Side-chain substitutions in a minibinder against a Campylobacterales DUF2914 domain-containing protein

Target sequence: MKKILLFMLLLSLSLFAQENKPEVDCLILEDENSIICKYILSRETTDKNITFEWIDPEGNVSRTKDVVVLSNHGSAYDFRYINGRQKGIWTFRVIDNNQIYKTEFEIK

Starting binder sequence: LMRLFRRLVREALEENGLNPADVVYDLEGIEGGELLEVTFYKSDEQIMLLRAHLERLIASGELDASRPEIKWITRMVEFMAEAPARQ

Folding the sequences together gives this model.
């Protein structure tokens, strides 16, 4: 049961890694003390509500941002400075309807 | 960095007859401070105009490509221009 559930979650992530699928990624600009994360999705004819979540290395939600992606827009971004933030592995997570997309990055 | 980025976006849009207010920035924290948090979005057209504007300013020497902030802005713009092709 537990392994089947984990395996299904991994398969779901793989399905979302297809060519036309939404993309979540982060760029660390250490020399500028900055992190920018992106969510790339297929453009739609209506506005879309999504949620960004930044999860710290302890598993706590450090930032939640509700975002409206306007019709015909294919991307949204969230930016943070690095200094003062907990070191370790962070997760940037996007909730889009009933789908969850995420990526990890490390603050050293 | 974000102040320079927003200025370049404004310039690129105005140069092409577009309204800079079409890019919405949600600023939280102290601008210029280490804890400033900004959420924004833009269209693929706006990204391409920004990239072209940046390239032109570097080529003309109006922006010094050797300055760290210009290198990082270039990296950030390229990161944004990696939008998936829904062509």
């Amino acid at each position: 049961m537990k392994k089947i559930l984990l395996f299904m979650l991994l398969l779901s992530l793989s399905l979302f890694a297809q060519e036309n699928k939404p993309e979540v990624d982060c760029l660390i600009l250490e020399d500028e003390n900055s992190i920018i994360c992106k969510y790339i999705l297929s453009r739609e004819t209506t506005d879309k509500n999504i949620t960004f979540e930044w999860i710290d290395p302890e598993g706590n939600v450090s930032r939640t941002k509700d975002v409206v992606v306007l019709s015909n827009h294919g991307s949204a971004y969230d930016f943070r400075y690095i200094n003062g933030r907990q070191k370790g592995i962070w997760t940037f997570r996007v909730i889009d309807n009933n789908q969850i997309y995420k990526t990890e990055f490390e603050i050293k | 960095l974000m102040r320079l980025f927003r200025r370049l976006v404004r310039e690129a849009l105005e140069e092409n007859g577009l309204n800079p207010a079409d890019v919405v920035y949600d600023l939280e924290g102290i601008e210029g401070g280490e804890l400033l948090e900004v959420t924004f979005y833009k269209s693929d057209e706006q990204i391409m105009l920004l990239r072209a504007h940046l390239e032109r300013l570097i080529a003309s020497g109006e922006l010094d490509a050797s300055r760290p902030e210009i290198k990082w802005i270039t990296r950030m713009v390229e990161f944004m221009a990696e939008a998936p092709a829904r062509q």

The site lies mostly on the target's strands. The second strand of the 87-residue binder pairs with the backbone of target Tyr77 and Phe79, while its third helix covers target Leu27, Leu29 and Ile36. Acidic binder residues meet target Lys38, Arg43, Arg63, Lys65, Arg80 and Arg85. All structures and binding changes described here are computed, not measured.

1. Is the Phe79Asn variant, altered in the binder's third helix, predicted to bind more tightly than the starting design? Result: No, far less tightly. Binder Phe79 rests against target Asp25, Cys26, Leu27, Ile36 and Lys38, with a backbone hydrogen bond to Lys38. The variant cannot be placed reliably, but a small polar amide probably cannot replace the ring's broad packing.

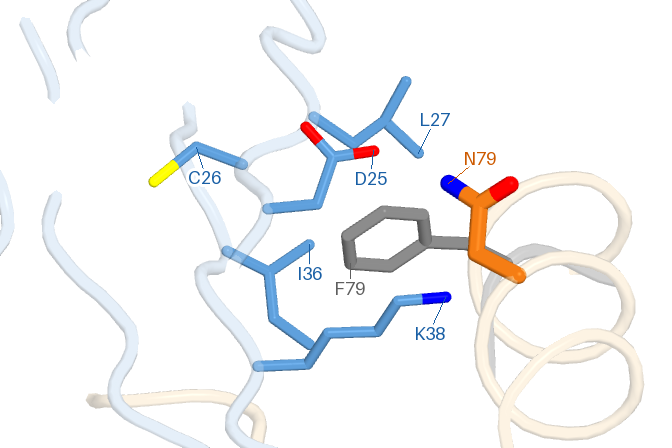
Phe79Asn is overlaid on the earlier pose, with the old side chain gray, the new one orange and target Asp25, Cys26, Leu27, Ile36 and Lys38 blue. The close-ups each come from a single predicted structure, whose polar contacts are dashed; only those that persist from model to model count as bonds in the text.

2. Does Glu28Trp, in the binder's first strand, tighten predicted binding relative to the starting design? Result: No, it is essentially unchanged. Glutamate forms salt bridges with target Arg63 and Lys65, whereas tryptophan only grazes Lys65. The bridges may be dispensable, or offset by a new backbone hydrogen bond between binder Leu36 and target Tyr81.

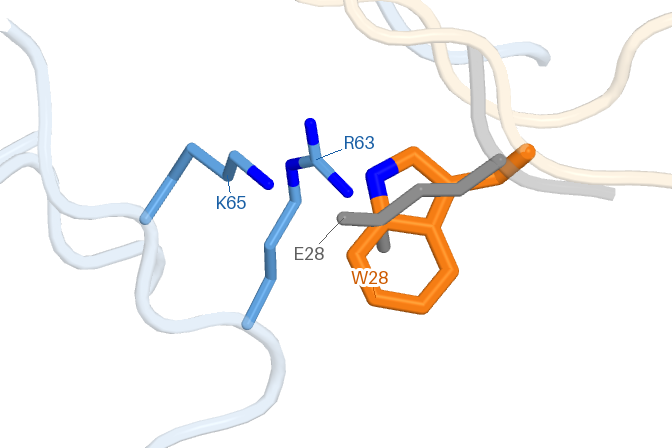
Glu28Trp is shown with target Arg63 and Lys65.

3. Is the starting design expected to be a worse binder after Phe79Arg, in its third helix? Result: Yes, far worse. No dependable pose emerges, so the new contacts are unknown. Arginine is large, but its flexible, charged side chain is likely a poor match for target Leu27 and Ile36.

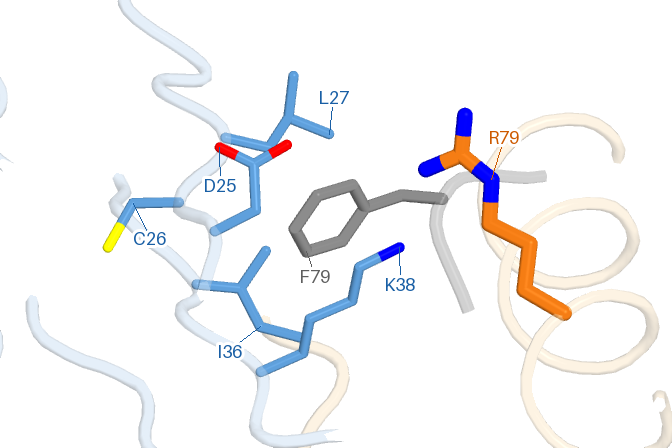
Phe79Arg is overlaid on the earlier pose beside target Asp25, Cys26, Leu27, Ile36 and Lys38.

4. Is the Phe79Asp variant predicted to bind more tightly than the starting design? Result: No, less tightly. Its placement is again uncertain. Losing the ring's nonpolar packing is the likely cost, though the contacts do not explain why aspartate fares less badly than asparagine or arginine.

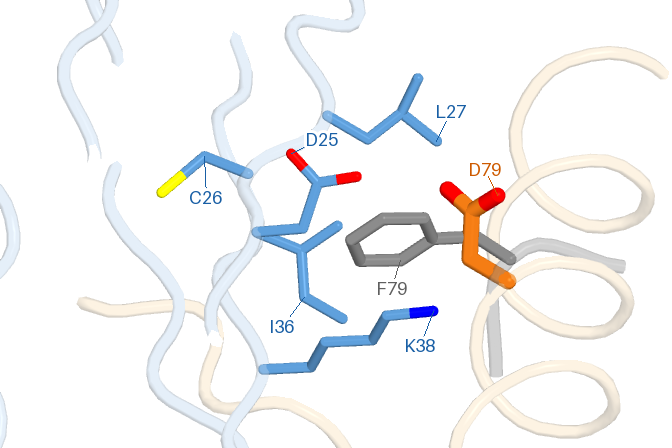
Phe79Asp is laid onto the earlier pose with target Asp25, Cys26, Leu27, Ile36 and Lys38.

5. Does Glu34Ile, in the loop before the binder's second strand, tighten modelled binding over the starting design? Result: No, it is essentially unchanged. Glutamate hydrogen-bonds to target Asn83. With isoleucine the pose shifts, and the residue instead lies against target Phe79 and pairs with its backbone, apparently an even trade.

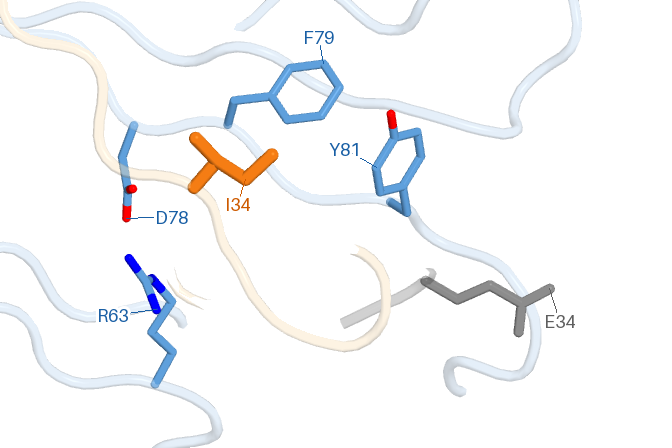
Glu34Ile is shown with the old binder laid onto the new pose, near target Arg63, Asp78, Phe79 and Tyr81.

6. Is the starting design a worse binder after Tyr41Gln, in the loop following its second strand? Result: No, it is predicted to bind far better. Tyrosine leans on target Leu70, His73 and Ala76. Glutamine touches target Val69, His73 and Ala76 and hydrogen-bonds to the backbone of Val68 and Leu70. Binder Lys42 also gains backbone pairing with target Ser75, although binder Met80 loses a hydrogen bond to target Tyr77. The slimmer amide probably satisfies backbone groups that the ring could not. This variant becomes the best design so far.

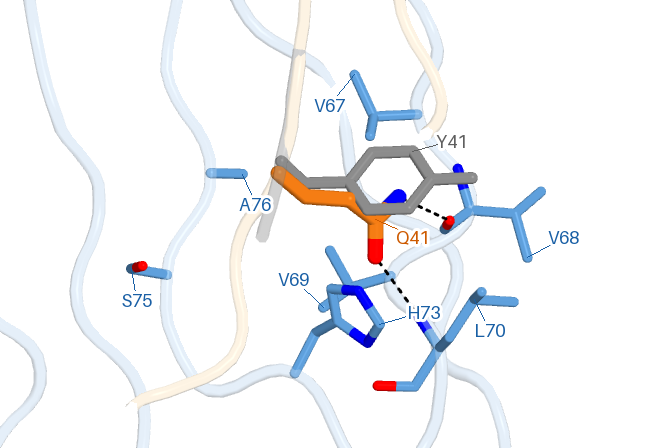
Tyr41Gln is shown among target Val68, Val69, Leu70, His73, Ser75 and Ala76.

7. Is a variant with the loop substitutions Glu34Gln and Ala85Asp predicted to bind more tightly than the best design so far? Result: No, about as tightly. Binder residue 34 loses its hydrogen bond to target Asn83 and only brushes it and Tyr81. Binder residue 85, previously without a steady partner, just reaches target Asn20. Both positions seem peripheral.

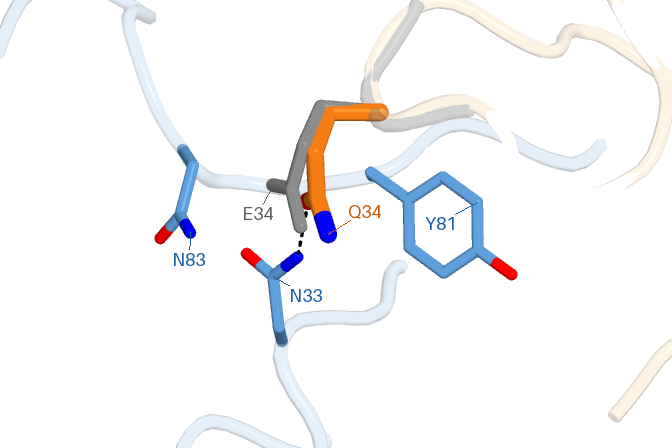
Glu34Gln is shown with target Asn33, Tyr81 and Asn83.

8. Does Leu1Tyr, at the binder's amino terminus, tighten binding over the best design so far? Result: No; predicted binding is weaker. Leucine skims target Ser34, while tyrosine settles against target Glu32. Binder Gln41 gains a hydrogen bond to target His73, but binder Trp72 loses contact with target Leu29, so the bulkier ring may disturb nearby helix packing.

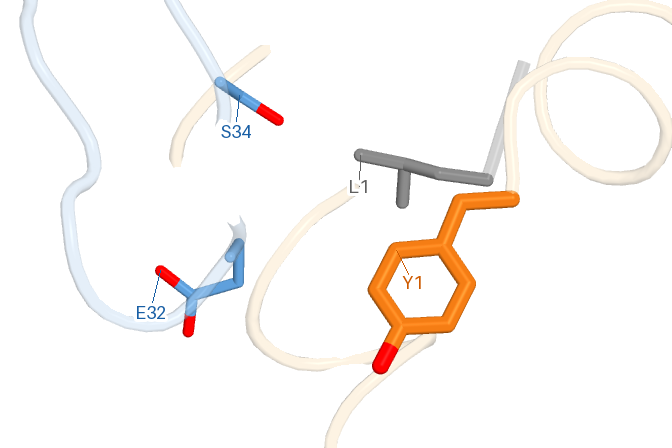
Leu1Tyr is shown with target Glu32 and Ser34.

9. Is the best design so far a worse binder after Pro84Gly, in its tail? Result: No, it is expected to bind about the same. Proline makes only glancing contact with target Glu23 and glycine has no steady partner, so there is probably little to lose.

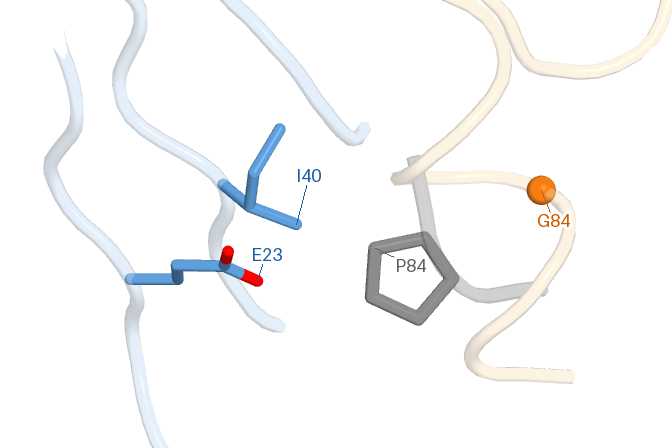
Pro84Gly is shown with target Glu23 and Ile40.

10. Is a variant with Glu37Gly in the second strand and Glu82His in the tail predicted to bind more tightly than the best design so far? Result: No, less tightly. Binder Glu37 forms salt bridges with target Arg63, Arg80 and Arg85, and binder Glu82 with target Lys38. Both replacements keep only faint contact. Leaving the arginine cluster without this acid is a plausible cost, and glycine may loosen the strand, but neither substitution is tested alone.

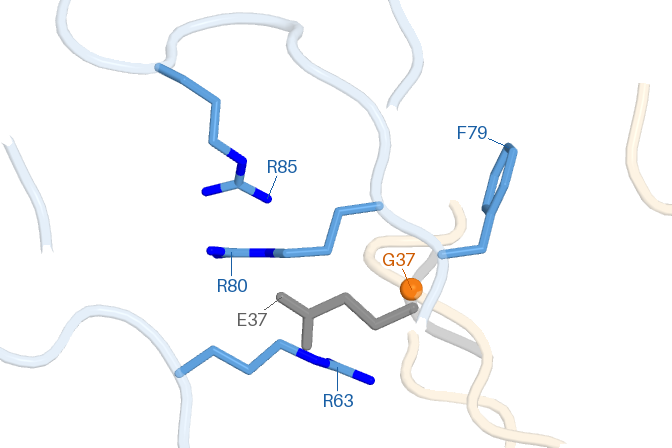
Glu37Gly is shown with target Arg63, Phe79, Arg80 and Arg85.

11. Do Lys42Gln, in the loop after the second strand, and Pro68Val, in the third helix, tighten binding over the best design so far? Result: No; predicted binding is far weaker. Binder Lys42 pairs with the backbone of target Ser75 and lies against target Tyr77, while binder Pro68 grazes target Glu32. The variant has no reliable pose, so contacts cannot explain the loss or assign it to either substitution.

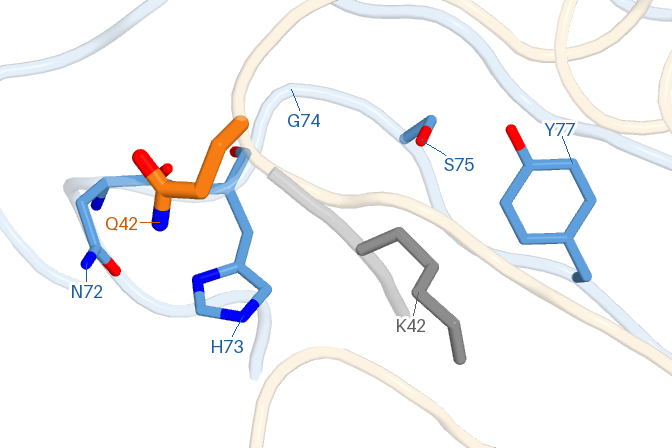
Lys42Gln is overlaid on the earlier pose near target Asn72, His73, Gly74, Ser75 and Tyr77.

12. Is the best design so far a worse binder after Leu35Pro in its second strand and Trp72Ser in its third helix? Result: No, it is predicted to bind better. Tryptophan covers target Leu29, Glu32, Ser34 and Phe79, of which serine keeps Glu32. Proline lightly touches target Tyr81, where leucine had no steady contact. Binder Leu1 and Glu34 gain hydrogen bonds to that tyrosine, though binder Leu36 stops packing against it. The pair may let neighboring residues settle more favorably, but their effects cannot be separated. Both are carried forward.

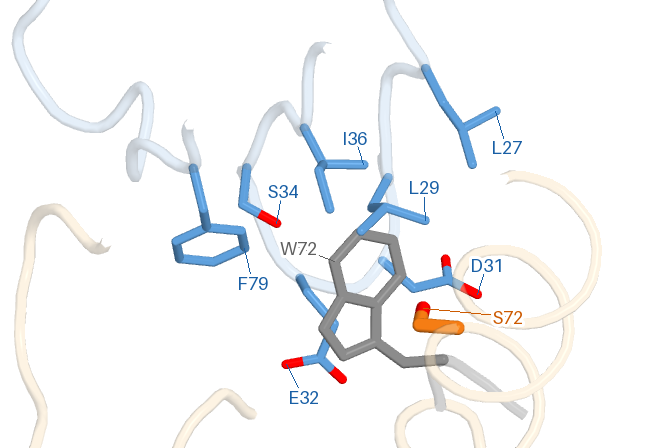
Trp72Ser is shown among target Leu27, Leu29, Asp31, Glu32, Ser34, Ile36 and Phe79.

13. Is the Lys42Ile loop variant predicted to bind more tightly than the best design so far? Result: Yes, more tightly. Isoleucine gives up lysine's backbone pairing with target Gly74 and Ser75, but keeps another hydrogen bond to Ser75 and the contact with target Tyr77. Binder Leu36 regains its packing against target Tyr81. A branched, nonpolar side chain may suit the Tyr77 ring better than a charged one. The substitution is kept.

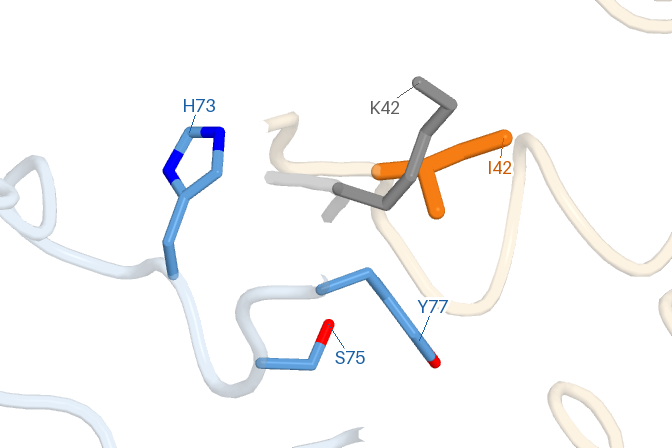
Lys42Ile is shown with target His73, Ser75 and Tyr77.

14. Does Glu82Gly, in the binder's tail, tighten computed binding over the best design so far? Result: No, it is essentially unchanged. Glutamate forms a salt bridge with target Lys38 but also sits near the like charge of target Asp25. Glycine hardly reaches Lys38, and removing attraction and repulsion together may cancel out.

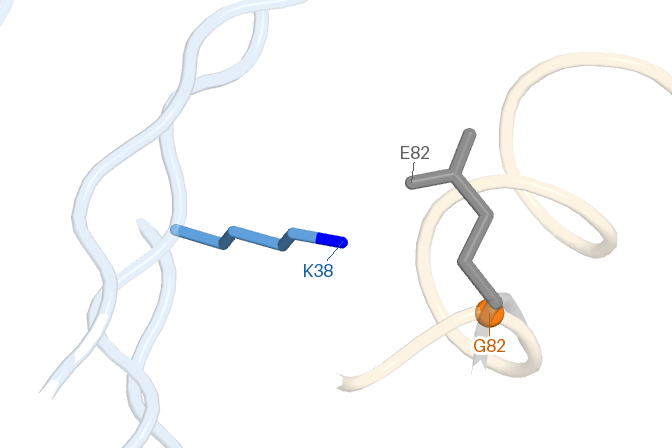
Glu82Gly is shown with target Lys38.

15. Is the best design so far a worse binder after Phe40Tyr, in its second strand? Result: No, it is predicted to bind about the same. Both residues press against target Ile36 and Tyr77 and pair with the Tyr77 backbone. The added hydroxyl appears tolerated but finds no partner.

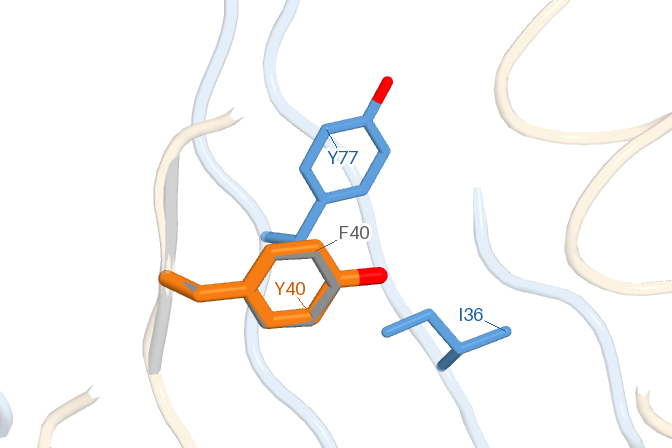
Phe40Tyr is shown with target Ile36 and Tyr77.

16. Is a variant with Phe79Ala and Met80Arg, both in the third helix, predicted to bind more tightly than the best design so far? Result: No, less tightly. Alanine reduces the ring's broad packing to a light touch on target Leu27. Arginine keeps methionine's contact with target Tyr77 and adds target Lys38. Binder Asp44 loses its salt bridge to target Arg43, and binder Glu69 and Ser72 leave target Glu32. A cost from losing the ring would fit the other variants at this position, though it is not isolated here.

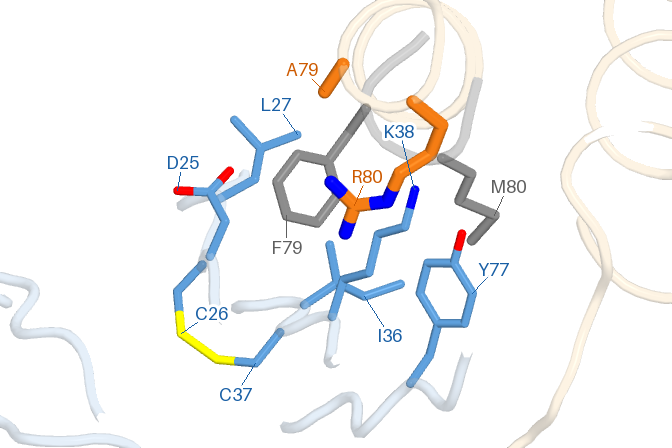
Phe79Ala and Met80Arg are shown with target Asp25, Cys26, Leu27, Ile36, Cys37, Lys38 and Tyr77.

The best design overall is variant 13, which carries Leu35Pro, Tyr41Gln, Lys42Ile and Trp72Ser. Its modelled interface is confident, and it is predicted to bind far better than the starting design.

Final binder sequence: LMRLFRRLVREALEENGLNPADVVYDLEGIEGGEPLEVTFQISDEQIMLLRAHLERLIASGELDASRPEIKSITRMVEFMAEAPARQ

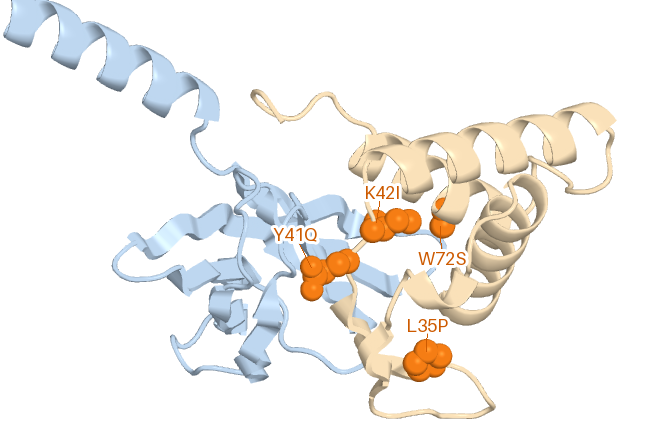
The final complex is shown with the target pale blue, the binder pale orange and side chains that differ from the start as orange spheres.

The predictions favor a binder whose residues 36, 38 and 40 pair with the backbone of target Tyr81, Phe79 and Tyr77, with either phenylalanine or tyrosine at position 40. In the following loop, they favor glutamine at 41 to reach the backbone of target Val68 and Leu70, and nonpolar isoleucine at 42 beside target Tyr77. The third helix does best with phenylalanine at 79 over target Leu27 and Ile36. Binder Ser72 and Pro35 are favored as a pair, and an acid at binder position 37, facing the target's arginines, is probably worth keeping.

Binder positions 28, 34, 82, 84 and 85 each accept some change with little predicted effect. The predictions argue against small, polar or charged replacements for binder Phe79, tyrosine at binder positions 1 or 41, and the pairings of Glu37Gly with Glu82His and Lys42Gln with Pro68Val.